Side-chain replacements in a nanobody against a gp18 domain protein

Target, a cyanophage baseplate Pam3 plug gp18 domain-containing protein from Hyphomicrobiales: MSSYEIPIIDVPYQRLKTFLNGVDVALSLNWNDWLGRWSLDVEIDDETRVAGLRLVPGTDLVAGFNLGIGRLVLVDWAGRGGNPGRADLPSGTFRLISMA

Starting binder, a 125-residue nanobody (VHH): EVQLLESGGGEVQPGGSLRLSCAASGFAVSTYNMSWYRQAPGKQREWVSTIDYDGKTFYAESVKGRFTISRDNAKNTLYLQMSSLRAEDTAVYYCAKFELDPSSSSNTVSFYIYWGQGTLVTVKP

Here is the predicted structure of the unmutated complex.
Amino acid sequence: MSSYEIPIIDVPYQRLKTFLNGVDVALSLNWNDWLGRWSLDVEIDDETRVAGLRLVPGTDLVAGFNLGIGRLVLVDWAGRGGNPGRADLPSGTFRLISMA
Amino acid sequence: EVQLLESGGGEVQPGGSLRLSCAASGFAVSTYNMSWYRQAPGKQREWVSTIDYDGKTFYAESVKGRFTISRDNAKNTLYLQMSSLRAEDTAVYYCAKFELDPSSSSNTVSFYIYWGQGTLVTVKP
């Protein structure tokens, strides 16, 4: 099984370009301080296809959108439980994993 | 067959130290994320610490600075070194192994969690 960890840096708003399942994508990760949540936007061909996905562990975040980018799963890497706080993605406590 | 056997629990005074062991068989501890959890009477099981297969360690805020997770690959054993123990640390401590569930559907990805039987730690008042 091919898998790839999405690199996340310690800032509240970031956009990265990457190659998922043969497709060029841009992923935007956004921390909402008011709601205490991370969210994800997905762009393909410079067009936003999905916006505002909550980062919750355990399921394919893009399931049902037919984006052709494979599976994108937030993994509770440490086994801590709950949802990722502001520091939990940069620290690697939760990791965002692309799978074909 | 995956087996996890915890040991090293016992009674200890506040401020004391104790080392828990988890002897593993049926797999190599170095190739999986390994964790300690604990459950106080009448409470939900809570996460304590994890060491991933690359050796990076993670700790619950309540134990950070006091507990150290480690492993000995030659002995296939996971450890939890506990120090500065407090009454709130009284619990049954469980070793856990994580594995991605190979039967996951295309819409669901989950970890398989294998549990040991637990070892009781009692911190006296």

The site includes the target's W77–R80 loop, loop residues around D60 and T93, and strand residues such as V73, V75, D76, R95 and M99. All structures and binding effects here come from computation rather than observation. Numbering runs sequentially along each chain, without an antibody scheme. Each candidate makes replacements in the incumbent, the best binder so far, which is initially the starting design.

1. Q: Binder N33, in CDR1, lies against target W77 and hydrogen-bonds to its backbone, while F111, in CDR3, rests on target V75. Would N33E+F111H be a step backward? A: Yes, predicted binding worsens sharply. No reliable bound arrangement emerges. Disturbing either contact could be responsible, and the pair does not separate them.

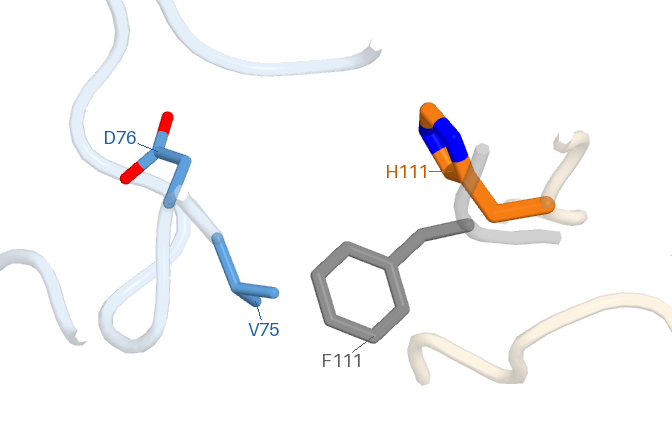
F111H is overlaid on the incumbent's pose near target V75 and D76, with the old side chain gray, the new one orange and target residues blue. In every panel, a dashed line is a polar contact in that particular model; some don't hold up in repeat predictions, and the text doesn't count them.

2. Q: How does N33I alone, replacing the binder amide that bonds to target W77's backbone, change binding? A: It severely erodes predicted binding, leaving the binder's placement uncertain. Isoleucine is similar in size to asparagine, but its branched hydrocarbon cannot form a hydrogen bond, which probably matters here.

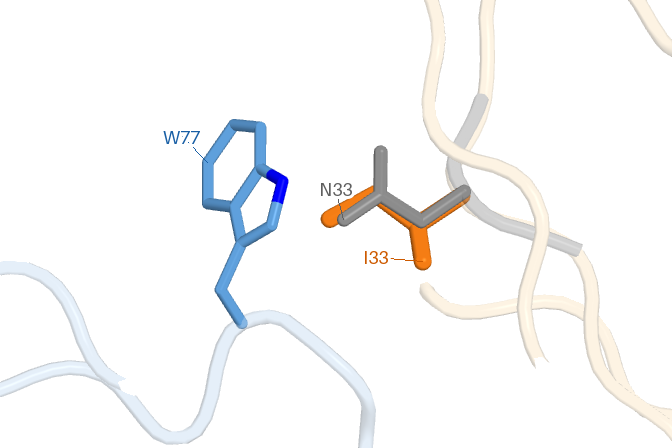
N33I is overlaid on the incumbent's pose beside target W77.

3. Q: Binder T50, in CDR2, touches target A78 and hydrogen-bonds to its backbone; S105, in CDR3, has no lasting contact. Is T50I+S105H an improvement? A: No, a large predicted regression, with no dependable complex. Exchanging threonine's hydroxyl for extra hydrocarbon beside the target backbone is the likelier cause, though S105H may contribute.

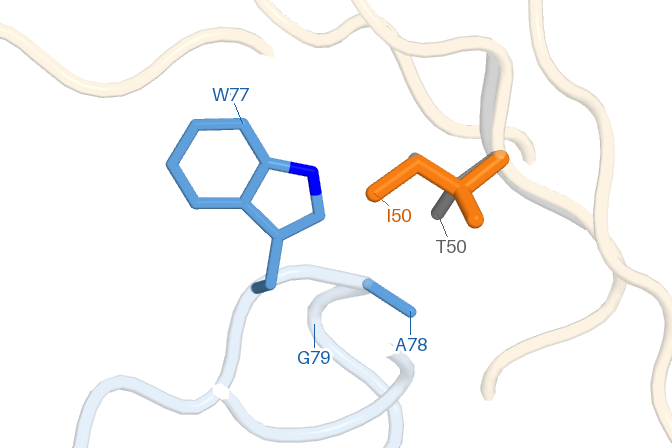
T50I is overlaid on the incumbent's pose near target W77, A78 and G79.

4. Q: Binder D52, in CDR2, nestles against target W77, hydrogen-bonds to it and forms a salt bridge with target R95. In CDR3, S106 grazes target R71. Does D52T+S106R help or harm? A: It harms predicted binding badly, and the docking becomes uncertain. Removing a negative charge near one target arginine and adding a positive charge near another could both be costly.

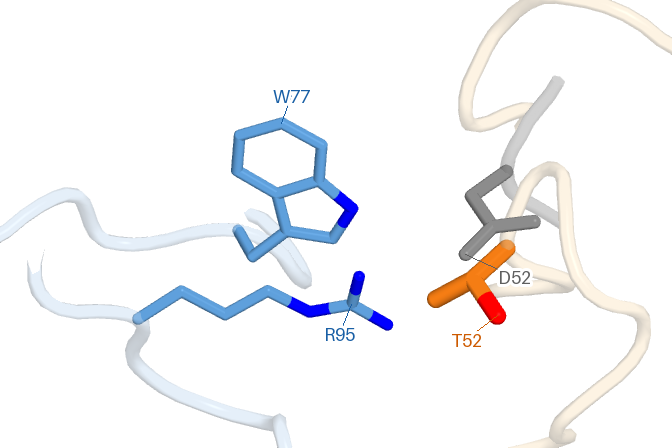
D52T is shown with target W77 and R95.

5. Q: Binder N33 bonds to target W77's backbone, and Y53, in CDR2, leans on the same tryptophan. What does N33Y+Y53I do to binding? A: It greatly impairs modelled binding, and no new contacts can be trusted. Tyrosine may be too bulky at position 33, although Y53I's share is unknown.

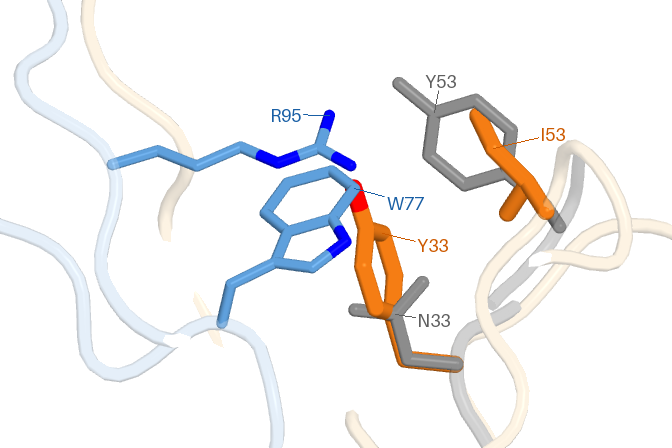
N33Y+Y53I is overlaid on the incumbent's pose near target W77 and R95.

6. Q: Binder Y53 rests against target W77, and binder S106 just reaches target R71. Would Y53F+S106D be a step backward? A: No, the prediction is more like standing still, so the incumbent stays. F53 keeps the packing, and D106 makes a backbone hydrogen bond with target R71 without evident net benefit. The tyrosine hydroxyl appears dispensable.

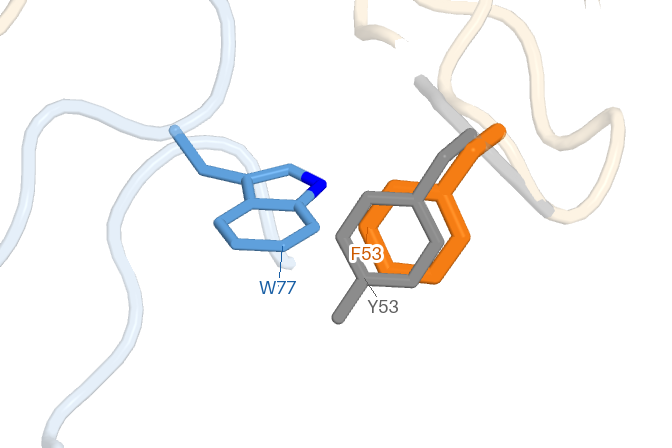
Y53F is shown beside target W77.

7. Q: How does N33W, putting a double ring where binder asparagine bonds to target W77's backbone, change binding? A: It erodes predicted binding heavily, with no convincing fit. Tryptophan can donate a hydrogen bond, so this result suggests that size and geometry also matter.

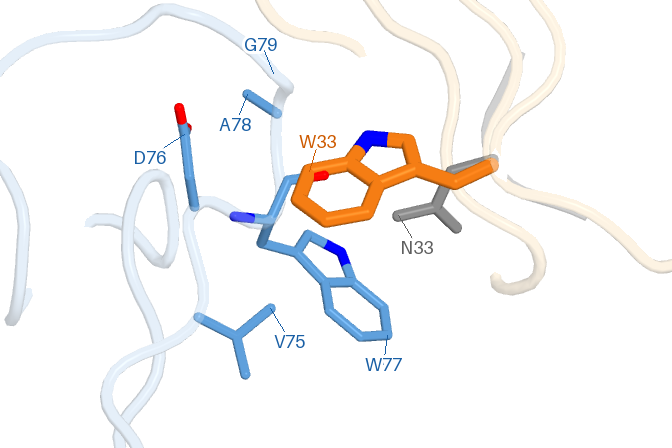
N33W is overlaid on the incumbent's pose along target V75 through G79.

8. Q: Binder N33 and T50 hydrogen-bond to the backbones of target W77 and A78, respectively. Does N33Y+T50I represent an improvement? A: No, a steep computed regression, leaving the complex unresolved. Two larger side chains plausibly disrupt neighbouring bonds to the same loop.

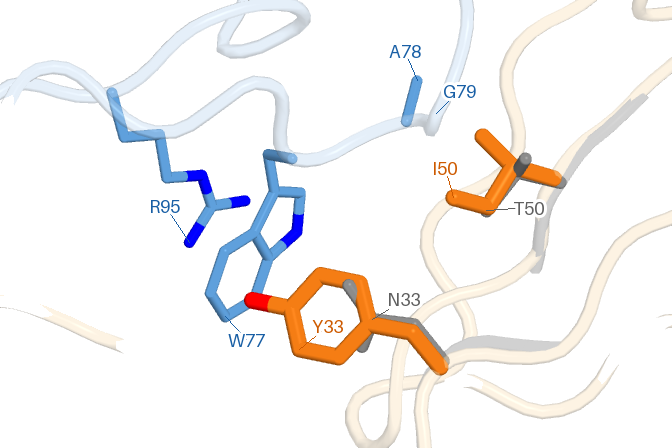
N33Y+T50I is overlaid on the incumbent's pose near target W77, A78, G79 and R95.

9. Q: Binder F111 makes a hydrophobic contact with target V75. Plainly, does F111K help or harm? A: It helps predicted binding, and this candidate becomes the incumbent. K111 forms a salt bridge with target D76, while binder L100 now covers target V75. The gain likely comes from adding a charge pair while keeping a partner for the valine.

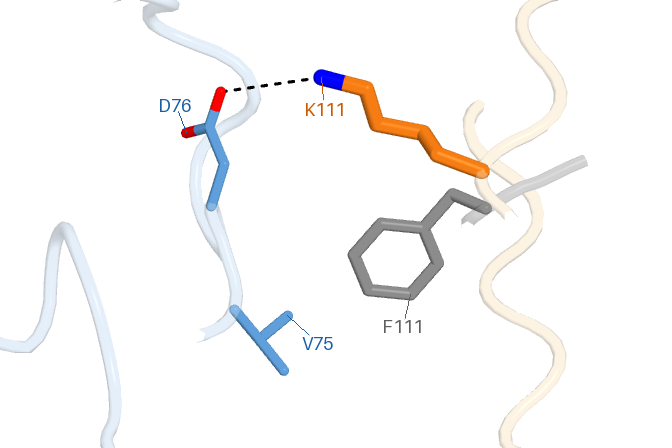
F111K is shown with target V75 and D76.

10. Q: In CDR2, K56 hydrogen-bonds to target S91's backbone but sits near the like charge of target R95. Binder F58 lies across target W77, A78, G92 and T93. What does K56S+F58W do? A: It impairs predicted binding. W58 keeps those contacts and adds a hydrogen bond to target T93, but S56 makes no consistent contact, and binder W47 loses its packing against target A78. These losses apparently outweigh the new bond and any relief from repulsion.

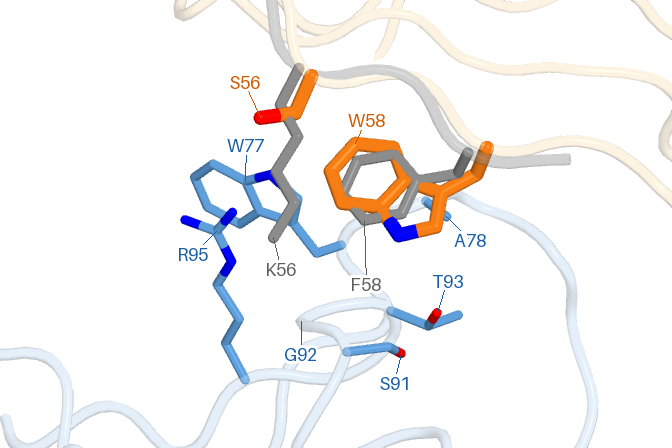
K56S+F58W is shown with target W77, A78, S91, G92, T93 and R95.

11. Q: Binder N33 and Y53 both touch target W77, with N33 also bonding to its backbone. Would N33D+Y53R be a step backward? A: Yes, expected binding worsens greatly, and no firm placement results. Aspartate has asparagine's shape but normally cannot donate a hydrogen bond, which may explain the loss; the arginine could also interfere.

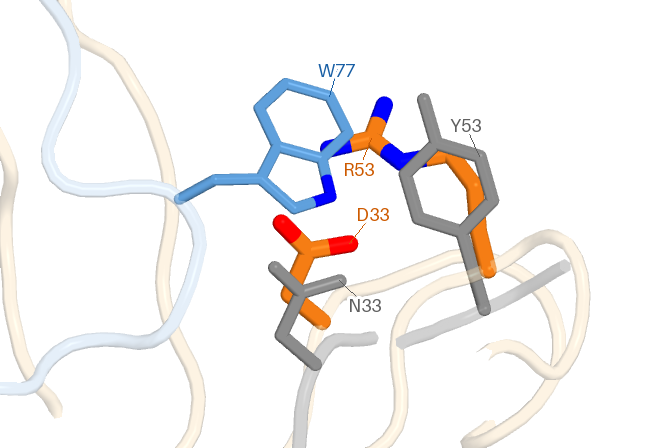
N33D+Y53R is shown beside target W77.

12. Q: Binder N33 and T50 hold the backbone of target W77 and A78. How does N33M+T50L change binding? A: It strongly erodes computed binding, giving no trustworthy interface. Two hydrophobic side chains are probably poor partners for the loop's polar backbone groups.

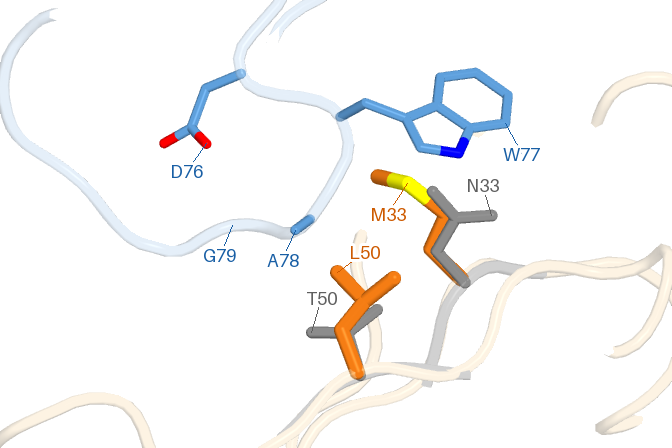
N33M+T50L is overlaid on the incumbent's pose along target D76 through G79.

13. Q: Binder D52 hydrogen-bonds to target W77 and pairs with target R95. Is D52V an improvement? A: No, a major predicted regression, without a credible bound structure. This replacement isolates position 52. Valine supplies neither charge nor a hydrogen-bond acceptor, suggesting that the carboxylate is important.

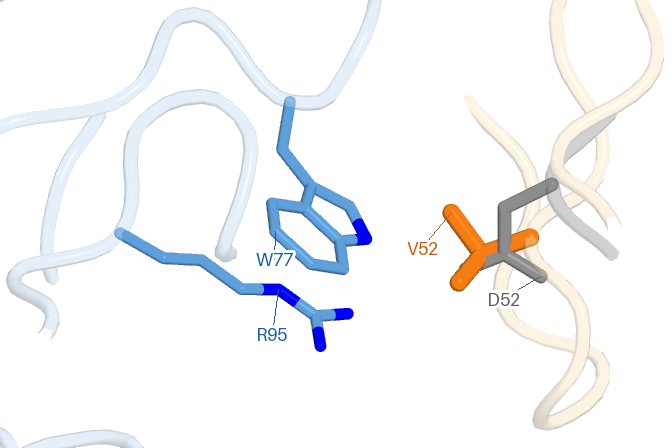
D52V is shown with target W77 and R95.

14. Q: Binder S35, in CDR1, brushes target A78, whose backbone bonds to binder T50. Does S35V+T50F help or harm? A: It harms modelled binding severely, and the binder's position is unclear. Both replacements remove a hydroxyl and add bulk, possibly crowding out the target alanine.

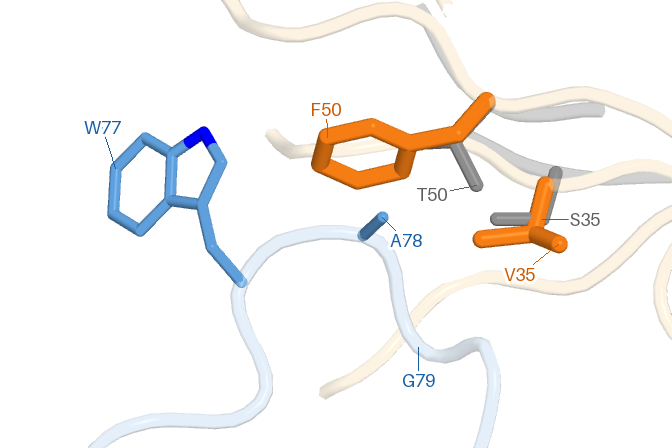
S35V+T50F is overlaid on the incumbent's pose near target W77, A78 and G79.

15. Q: Binder N33 bonds to the backbone of target W77, which also touches binder Y53. What does N33H+Y53D do? A: It leaves predicted binding about unchanged and is not carried forward. H33 keeps both the bond and the packing, plausibly because histidine is a fairly compact donor. D53 only skims target W77, and binder D52 stops packing against it, while binder N107 gains contact with target D60.

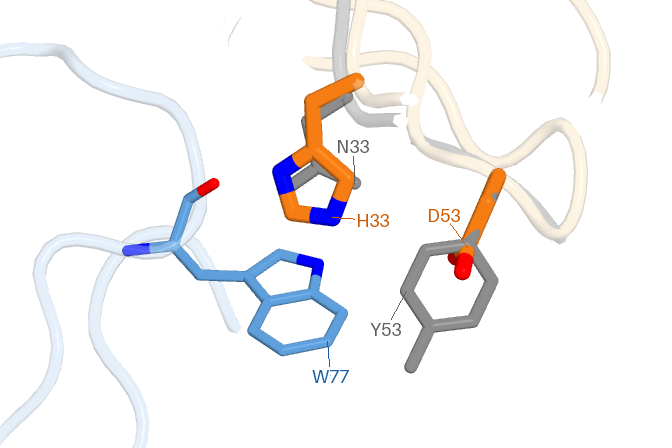
N33H+Y53D is shown beside target W77.

16. Q: In the incumbent's CDR3, L100 rests on target V75 and W77, while P102 scarcely reaches target M99. Would L100F+P102F be a step backward? A: No, a predicted step forward, and both replacements join F111K in the incumbent. F100 spans target V75, D76 and W77, and F102 settles against target M99. The broad rings likely cover this surface more fully, though neither can be credited alone.

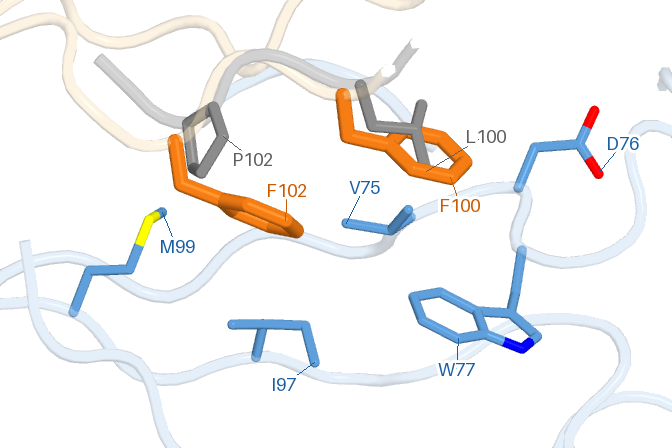
L100F+P102F is shown with target V75, D76, W77, I97 and M99.

17. Q: Also in CDR3, F98 lies against target G79, and T108 lightly touches target G58 and T59. How does F98I+T108G change binding? A: It boosts predicted binding, and both are carried forward. I98 makes only glancing contact with target W77, A78 and G79, as does G108 with target G58, T59, D60, R71 and V73. These contacts do not explain the gain; glycine's flexibility may let the loop settle better, but neither replacement is tested alone.

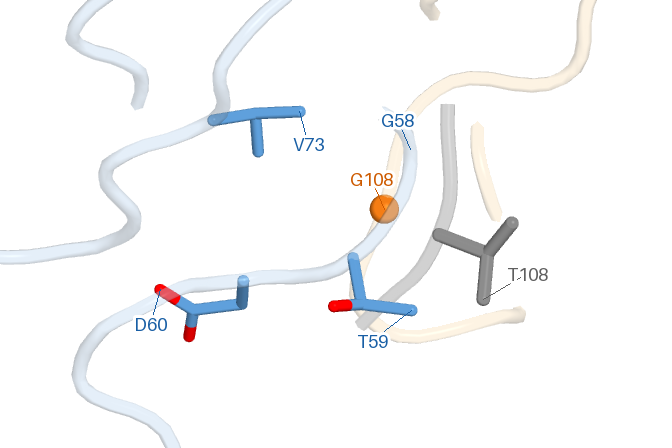
T108G is shown with target G58, T59, D60 and V73.

18. Q: Binder F102 sits against target M99, and its neighbour S103 grazes target M1. Is F102M+S103G an improvement? A: No; predicted binding is about level, and the incumbent stays. M102 still meets target M99, while G103 has no persistent contact. A flexible hydrophobic side chain seems able to stand in for the ring.

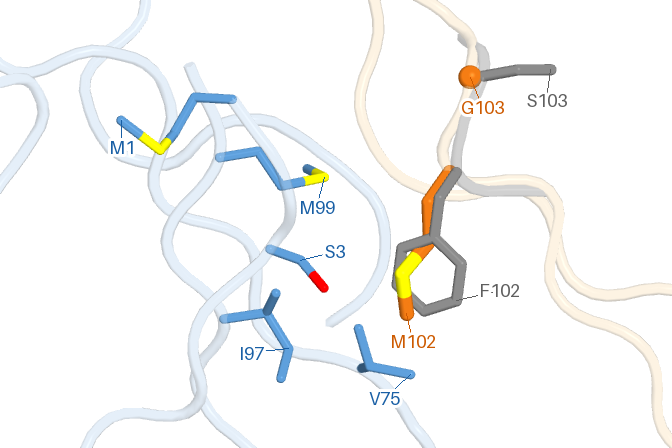
F102M+S103G is shown with target M1, S3, V75, I97 and M99.

The best design overall carries F98I+L100F+P102F+T108G+F111K. It has a confidently modelled interface and is predicted to bind far better than the start.

Its sequence: EVQLLESGGGEVQPGGSLRLSCAASGFAVSTYNMSWYRQAPGKQREWVSTIDYDGKTFYAESVKGRFTISRDNAKNTLYLQMSSLRAEDTAVYYCAKIEFDFSSSSNGVSKYIYWGQGTLVTVKP

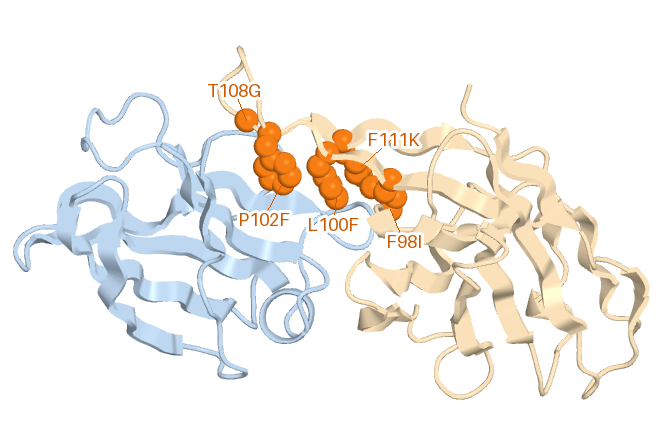
The whole final complex shows the target in pale blue and the binder in pale orange, with side chains that differ from the start as orange spheres.

The predictions favor a binder that grips the target's W77–R80 loop with compact polar side chains. That means asparagine at binder position 33, with histidine tolerated in the one pair tried, and aspartate at 52 to engage target W77 and R95. Threonine at 50 also appears important, although it is never replaced alone. Binder framework residues Y37 and W47 add hydrogen bonds to the same loop and remain untested. Binder K56 and F58 are preferred over the serine and tryptophan pair, while position 53 is more forgiving.

In CDR3, the predictions favor lysine at 111 opposite target D76, and sizeable hydrophobic side chains at 100 and 102 over target V75, W77 and M99. They also favor binder I98 together with G108, for unclear reasons. On either side of that glycine, binder N107 and V109 pair backbone to backbone with target D60 and G58.

The replacements to avoid, on these predictions, are bulky, hydrophobic or probably acidic side chains at binder position 33, larger hydrophobic ones at 50, and loss of the carboxylate at 52.